# Fitting a minibinder to an acidic, aromatic site on a B30.2/SPRY domain

Carboxylates are costly to take out of water unless they find polar partners, whereas aromatic rings favor close, nonpolar cover. This site on a B30.2/SPRY domain-containing protein from Oscillibacter mixes the two in one loop, with a positive charge on a nearby strand. A binder has to reconcile these demands within a small area.

Target sequence: MGECILAGHPQGGKIGDGTYTGDGQATRTISLGVTPKWVLVFDTKGRTAQYIYTSSGYRPNAYYGGLAITGSPSTAVSIVDGGFAVAYVDDTYGDDICTNYSGQAYNYIYGT

Starting minibinder, 74 residues: SRERWLVKIRDEDKPPGESVEVLAEQVADNVYRFEHDGVTVEFELEPGTDRGPVIRNNASGKKRRYAPRRIRNQ

The two are predicted to dock like this:
Amino acid sequence: MGECILAGHPQGGKIGDGTYTGDGQATRTISLGVTPKWVLVFDTKGRTAQYIYTSSGYRPNAYYGGLAITGSPSTAVSIVDGGFAVAYVDDTYGDDICTNYSGQAYNYIYGT
Amino acid sequence: SRERWLVKIRDEDKPPGESVEVLAEQVADNVYRFEHDGVTVEFELEPGTDRGPVIRNNASGKKRRYAPRRIRNQ
């Protein structure tokens, strides 16, 4: 096992990261100055979803993050021109969207 | 298979994600019942809907919201 050949294109993607604090708006864009190919959002505990026990089982009921890929948004995160979109939705019937919950701290990583 | 109805129960003064869900029991045609926190609630459904009426309980100063929805097997 004497050789490792690295084959790749010189323009390989760049990885960035950052943080934001939710401001409670129903929708919000986090500006990156570049349109990412993907972004992963999670809270400061590393969560993308909160899970609960219900009479129908153990399941997520609120989303604090997710992985979005160009053309494939997650439940709570989507790619937009120049960055990504996050939300706060107190859903009457369904699961809550909490990627912009007021006062909540978030981390993200992304690639271009 | 038989219709199943799940009730989202939300205390509006608490953070999101602290809601709970309970299954409602059918007690008559288009009438369902559930119990939560010592309170029994009955609600009537309009035929052919996936969502029931939003019910509010502000007793004892709480702002509690009940929202029934139909769920499907699978």
């Amino acid at each position: 096992m004497g050789e490792c050949i690295l084959a790749g294109h010189p323009q390989g993607g760049k990885i960035g990261d950052g943080t934001y604090t939710g401001d409670g708006q129903a929708t919000r864009t986090i500006s990156l100055g570049v349109t990412p190919k993907w972004v992963l959002v999670f809270d400061t505990k590393g969560r993308t979803a909160q899970y609960i026990y219900t009479s129908s089982g153990y399941r997520p009921n609120a989303y604090y993050g997710g992985l979005a890929i160009t053309g494939s948004p997650s439940t709570a995160v989507s790619i937009v021109d120049g960055g990504f979109a996050v939300a706060y939705v107190d859903d009457t019937y369904g699961d809550d969207i909490c990627t912009n919950y007021s006062g909540q701290a978030y981390n993200y990583i992304y690639g271009t | 298979s038989r219709e199943r109805w799940l009730v989202k129960i939300r205390d509006e003064d608490k953070p999101p994600g602290e809601s709970v869900e309970v299954l409602a029991e059918q007690v008559a045609d288009n009438v369902y019942r559930f119990e939560h926190d010592g309170v029994t609630v009955e609600f009537e459904l309009e035929p052919g809907t996936d969502r029931g009426p939003v019910i509010r309980n502000n007793a004892s100063g709480k702002k509690r919201r009940y929202a029934p929805r139909r769920i499907r097997n699978q």

Nothing here is measured: the structures and outcomes all come from computational prediction. Each step mutates the running best, initially the starting binder, and is compared with it.

## Step 1: L6Y/E21A

L6Y/E21A scores below the starting design. On binder strand 2, Glu21 packs against target Thr54 and pairs with Arg59, though it lies near the like-charged Asp95. Alanine only grazes target Ile52. On strand 1, Tyr6 trades leucine's faint contacts for another with target Tyr93. The lost Glu21 interactions may matter, but the mutations are not separated.

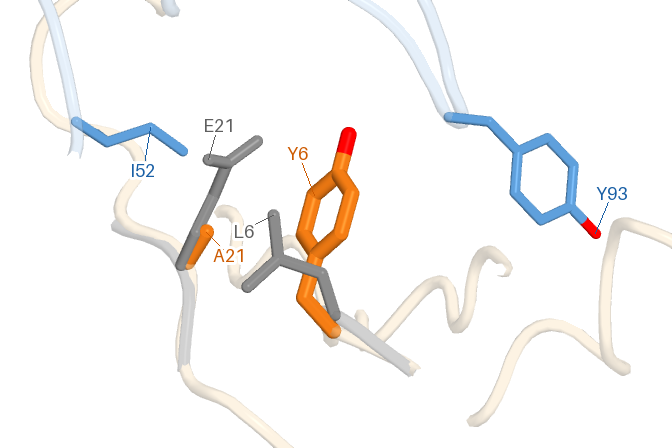
L6Y/E21A near target Ile52 and Tyr93, with the old binder overlaid on the new pose; old side chains are gray, new ones orange and target residues blue. The close-ups each come from a single predicted structure, whose polar contacts are dashed; the text goes by what most predictions agree on, which may be fewer bonds.

## Step 2: R65S

R65S is a predicted loss. Arg65, on binder strand 7, forms a salt bridge with target Asp90 and a hydrogen bond to the Asp91 backbone. Serine has neither the charge nor the reach, which may explain why its placement is uncertain.

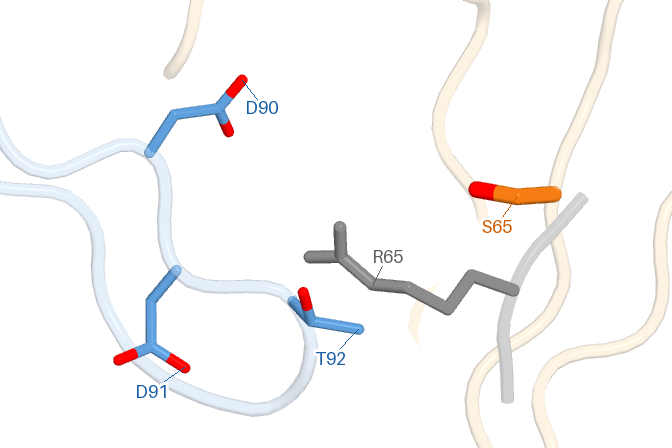
R65S beside target Asp90, Asp91 and Thr92.

## Step 3: E21H/V22Y/G52V

This combination is predicted to be harmful. Binder His21 packs against target Ile52 and Asn61 but gives up the Arg59 salt bridge, and Tyr22 finds no lasting partner. Val52 keeps glycine's backbone hydrogen bond to target Tyr93. Binder Val54 loses its packing and Arg65 its hydrogen bond, so the cost may be spread widely.

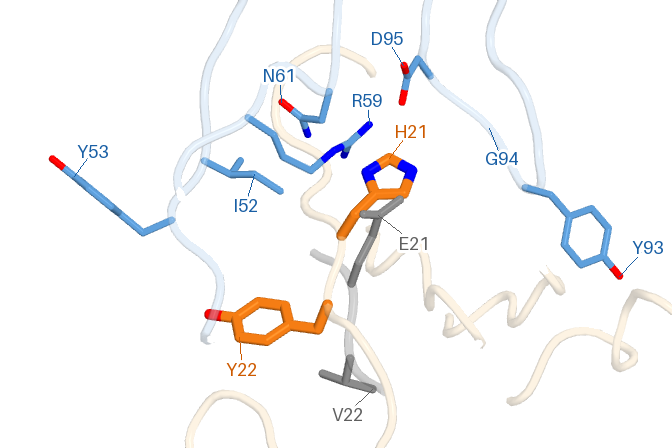
E21H/V22Y with target Ile52, Arg59, Asn61 and Tyr93.

## Step 4: K8R/P16N/R51L

K8R/P16N/R51L brings a large predicted loss. Binder Lys8, on strand 1, pairs with target Asp96, hydrogen-bonds to the Asp91 and Gly94 backbones and lies against Tyr93. In the binder's loops, Pro16 packs against target Tyr88, Asp96, Cys98 and Tyr101, and Arg51 against Tyr93. The variant cannot be placed reliably, and no mutation can be singled out.

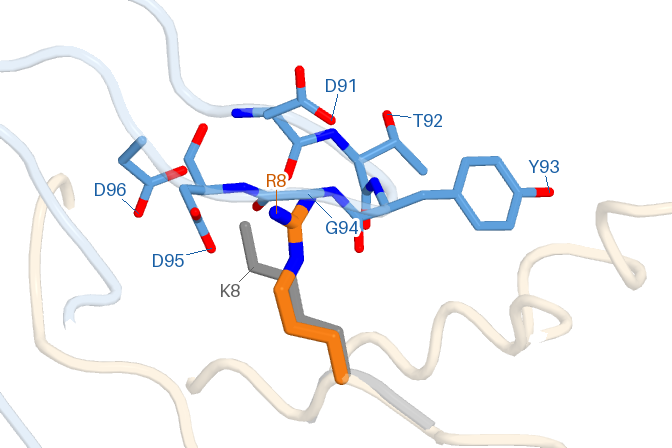
K8R overlaid on the earlier pose, beside target Asp91, Tyr93 and Asp96.

## Step 5: V54R

V54R scores far below the running best. Val54, in a binder loop, rests against target Tyr93, while the arginine variant has no dependable binding position. A long, charged side chain probably fits this nonpolar contact poorly, despite the acidic surroundings.

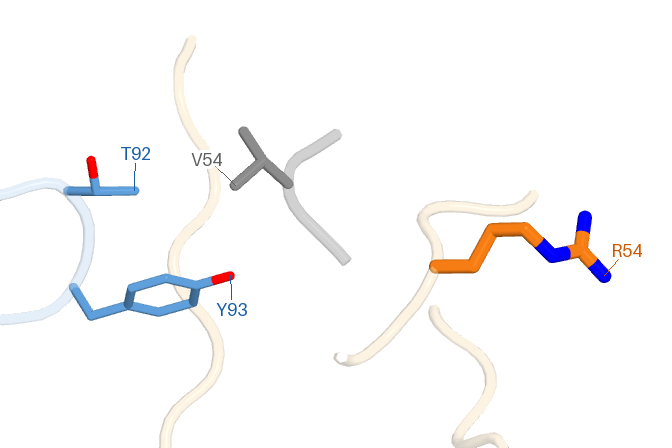
V54R overlaid on the earlier pose, near target Thr92 and Tyr93.

## Step 6: K8Q/L23H/R65K

These mutations together are predicted to be very harmful, and the binding geometry becomes uncertain. Binder Gln8 lacks the charge that pairs with target Asp96, and Lys65 is shorter than the arginine that reaches Asp90. Leu23, whose backbone hydrogen-bonds to target Ser55, is replaced too, so the cause remains open.

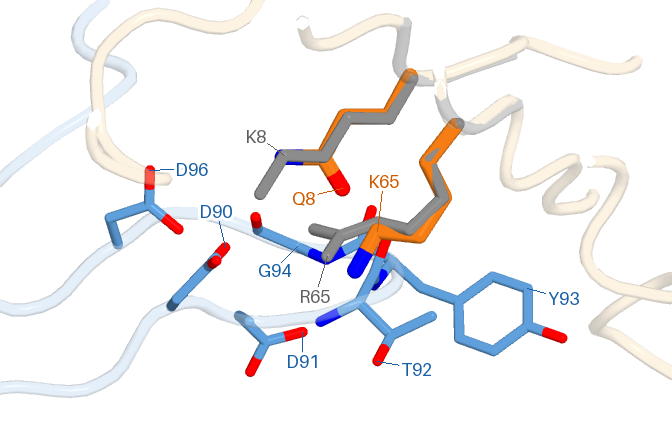
K8Q/R65K overlaid on the earlier pose, with target Asp90, Asp91 and Asp96.

## Step 7: V54A

The prediction for V54A is a loss. Alanine only brushes target Thr92 and Tyr93, where valine packs against the ring, and new packing of binder Arg10 on target Asp90 does not compensate. Together with V54R, this suggests a need for moderate nonpolar bulk.

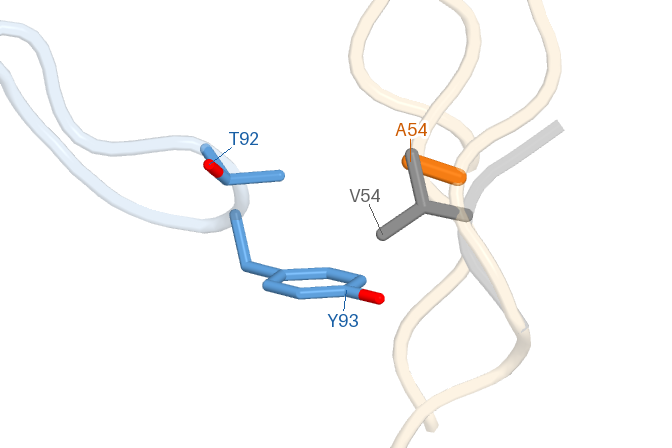
V54A beside target Thr92 and Tyr93.

## Step 8: L6N

L6N is predicted to be harmless but offers no gain, so leucine stays. Binder Leu6 skims target Ser55 and Ser56, and asparagine skims only Ser55. Apparently neither contributes much.

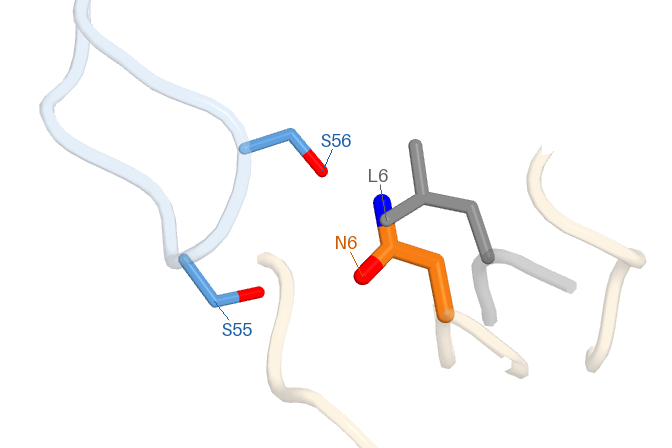
L6N near target Ser55 and Ser56.

## Step 9: G17S

G17S scores about level with the running best and is not kept. In this binder loop, glycine's backbone hydrogen bond to target Gln50 gives way to serine packing against Gln50 and Tyr64. Binder Pro16 loses target Tyr88, and Arg65 loses its hydrogen bond. The changes may simply cancel.

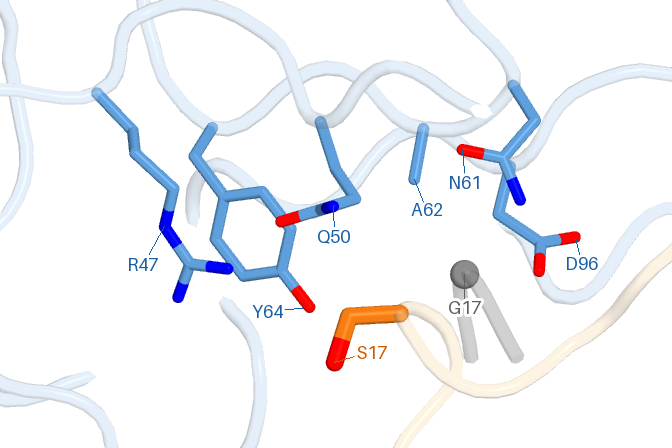
G17S with target Gln50, Asn61 and Tyr64.

## Step 10: K8A

K8A alone causes a large predicted loss, leaving no reliable binding position. A methyl group cannot replace lysine's salt bridge to target Asp96, its hydrogen bonds to the loop backbone or its packing along Tyr93.

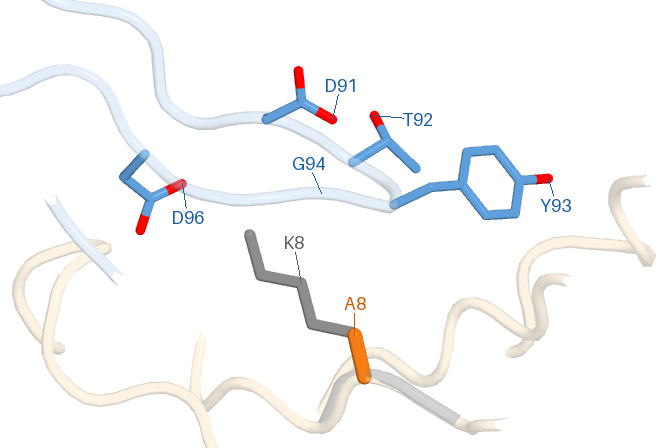
K8A overlaid on the earlier pose, facing target Asp91, Gly94 and Asp96.

## Step 11: K8W

K8W also scores far below the running best, with its placement unresolved. Tryptophan offers ample surface for target Tyr93 but no charge for Asp96. Bulk apparently cannot substitute for an ammonium group on a slender, flexible chain.

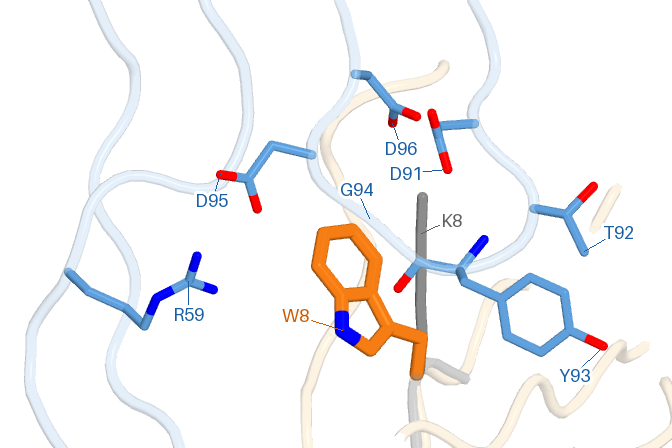
K8W overlaid on the earlier pose, among target Tyr93, Gly94 and Asp96.

## Step 12: P16V

P16V is a predicted gain and becomes the running best. Valine keeps proline's packing against target Tyr88 and Asp96, exchanges Cys98 and Tyr101 for Val89 and Asp90, and adds a backbone hydrogen bond to Tyr88. Replacing proline frees a backbone NH and may let the loop settle better. Binder Lys8 gains a salt bridge to target Asp90 and Arg10 packs against that aspartate, although Arg65 loses its hydrogen bond.

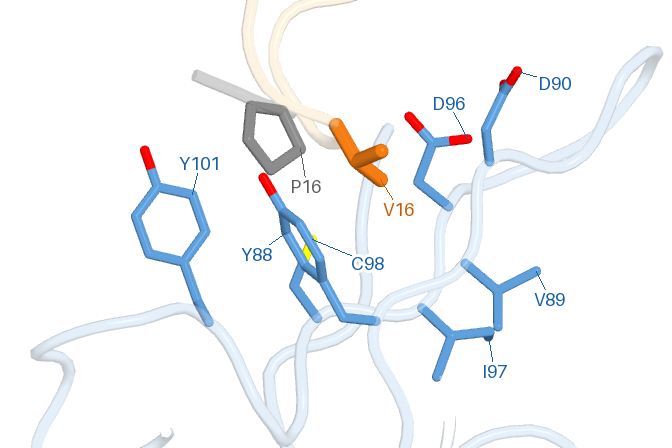
P16V with target Tyr88, Val89, Asp90 and Asp96.

## Step 13: V16H

V16H scores below the valine design. Histidine shifts to target Tyr101 and Ser102, with a backbone hydrogen bond to Tyr101. Binder Pro15 loses that tyrosine, and Gly17 loses its hydrogen bonds to target Gln50 and Asp96. A free NH therefore seems insufficient without a compact side chain.

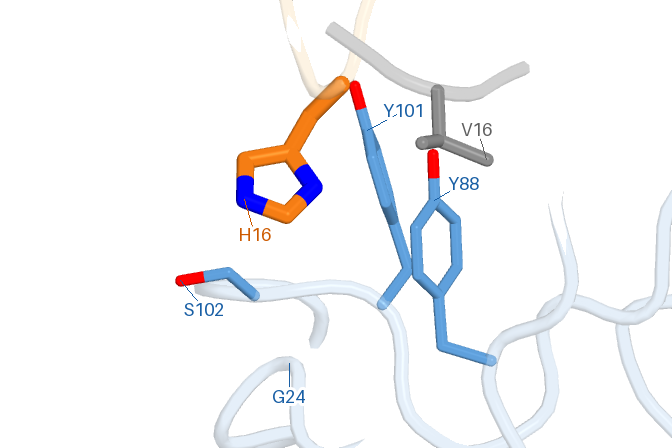
V16H near target Tyr88, Tyr101 and Ser102, with the old binder overlaid on the new pose.

## Step 14: L6E/H36F

L6E/H36F is predicted to be helpful, and both mutations carry forward. Where leucine only grazes target Ser56, Glu6 forms a salt bridge with Arg59. Position 36, on binder strand 4, has no stable target contact before or after. Target Tyr88 gains hydrogen bonds with binder Arg10 and Pro15 but loses that with Val16, and the new contacts from step 12 to target Asp90 by Lys8 and Arg10 lapse. The Glu6 charge pair is a plausible cause, though not an isolated one.

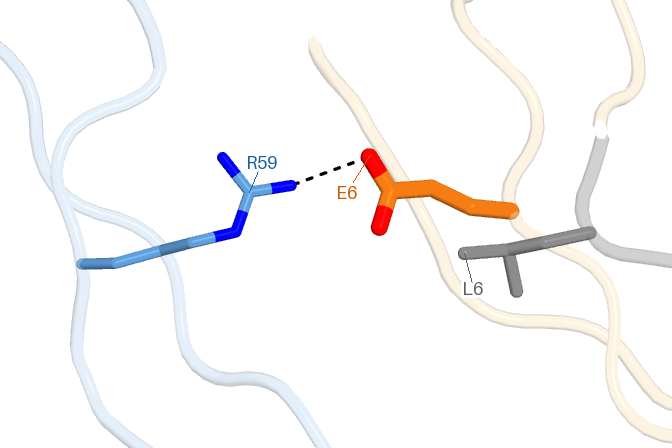
L6E beside target Arg59, with the old binder overlaid on the new pose.

## Step 15: S19Y/A67G

A large predicted loss follows S19Y/A67G, and the pose becomes unreliable. Binder Ser19 sits in a loop, lightly touching target Ile52, Arg59 and Asn61, while Ala67 on strand 7 packs against Thr92 and Tyr93. Tyrosine may crowd the first site, or glycine may leave a gap at the second.

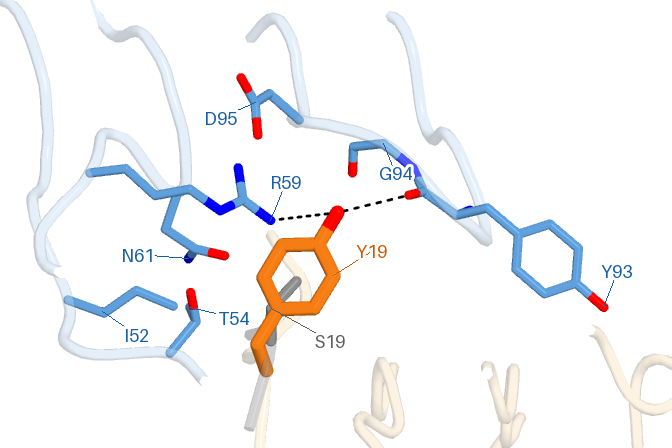
S19Y near target Ile52, Arg59 and Asn61.

## Step 16: E18N/E21F/E35T

E18N/E21F/E35T scores above the running best and replaces it. Binder Glu21, by now hydrogen-bonded to target Ser55 rather than paired with Arg59, gives way to a ring packed against Thr54, Arg59 and Asn61. Asn18 makes only faint contacts, and Thr35 no steady ones. The Tyr88 hydrogen bond returns to binder Val16 from Arg10 and Pro15. The ring may help, as may shedding negative charge opposite an acidic site; the step cannot distinguish them.

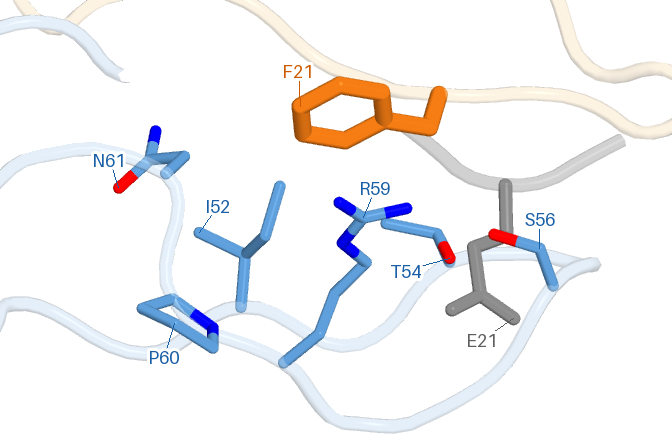
E21F with target Thr54, Arg59 and Asn61, the old binder overlaid on the new pose.

## Step 17: S19K/V54Y/A67I

This set is predicted to be very harmful and yields no trustworthy pose. Binder Ser19 now has a backbone hydrogen bond to target Asn61, while Val54 and Ala67 lie against Tyr93. Each replacement is larger, so crowding is plausible but cannot be localized.

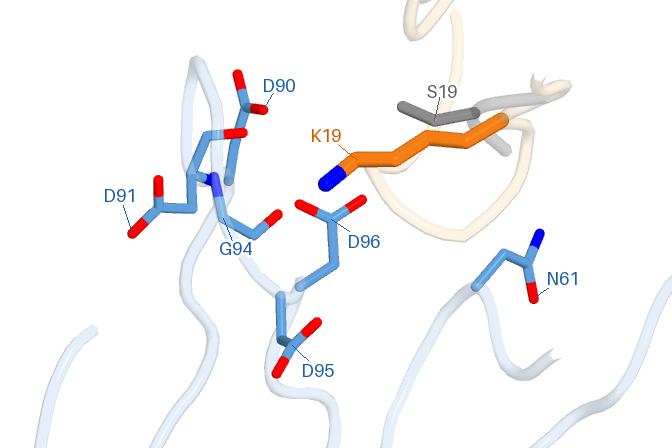
S19K overlaid on the earlier pose, near target Asn61, Asp95 and Asp96.

## Step 18: P68L

P68L is a predicted loss. On binder strand 7, proline and leucine alike only graze target Tyr93. Binder Lys8 gains contacts with target Asp90 and Gly94, while Val16 loses Cys98. The contacts do not clearly explain the result.

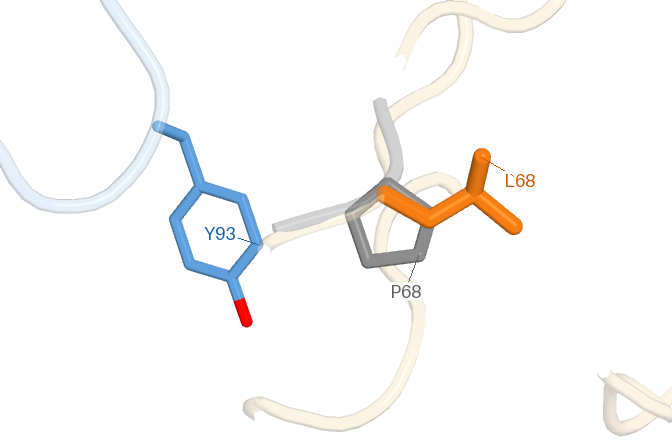
P68L near target Tyr93.

## The final design

The best design comes from step 16 and carries L6E/P16V/E18N/E21F/E35T/H36F. It scores far above the start, with a confidently predicted interface.

Final sequence: SRERWEVKIRDEDKPVGNSVFVLAEQVADNVYRFTFDGVTVEFELEPGTDRGPVIRNNASGKKRRYAPRRIRNQ

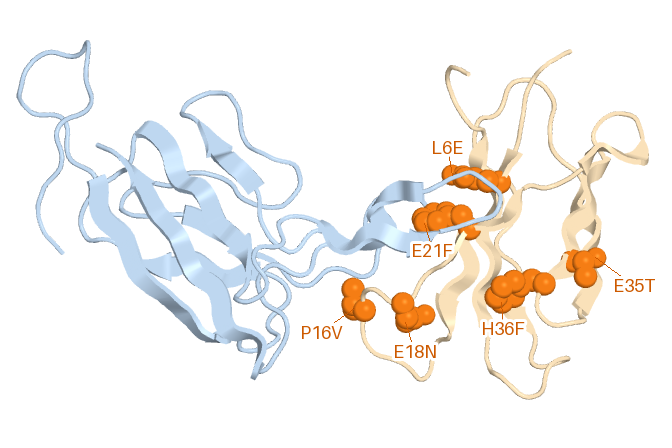
The final complex, with the target pale blue, the binder pale orange and side chains that differ from the start as orange spheres.

## What this target wants

The predictions favor positive side chains facing the target's acidic loop. Binder Lys8 pairs with Asp96 and hydrogen-bonds to the loop backbone, while Arg10 and Arg65 meet Asp90. Target Tyr93 is covered by binder Lys8, Arg51, Val54, Ala67 and Arg69, with valine preferred at 54.

At binder position 16, the predictions favor compact, nonpolar valine against target Tyr88 and its neighbors, alongside backbone hydrogen bonds from binder Gly17 and Ser19. Target Arg59 appears well served by a carboxylate at binder position 6 and an aromatic ring at 21, though each arrives with other mutations.

The clearest changes to avoid are replacing binder Lys8, shortening Arg65, shrinking Val54 or giving it a long charged side chain, and placing histidine at 16 or leucine at 68. Larger residues at 19 and changes at 67 also deserve caution, although they are tested only in combination.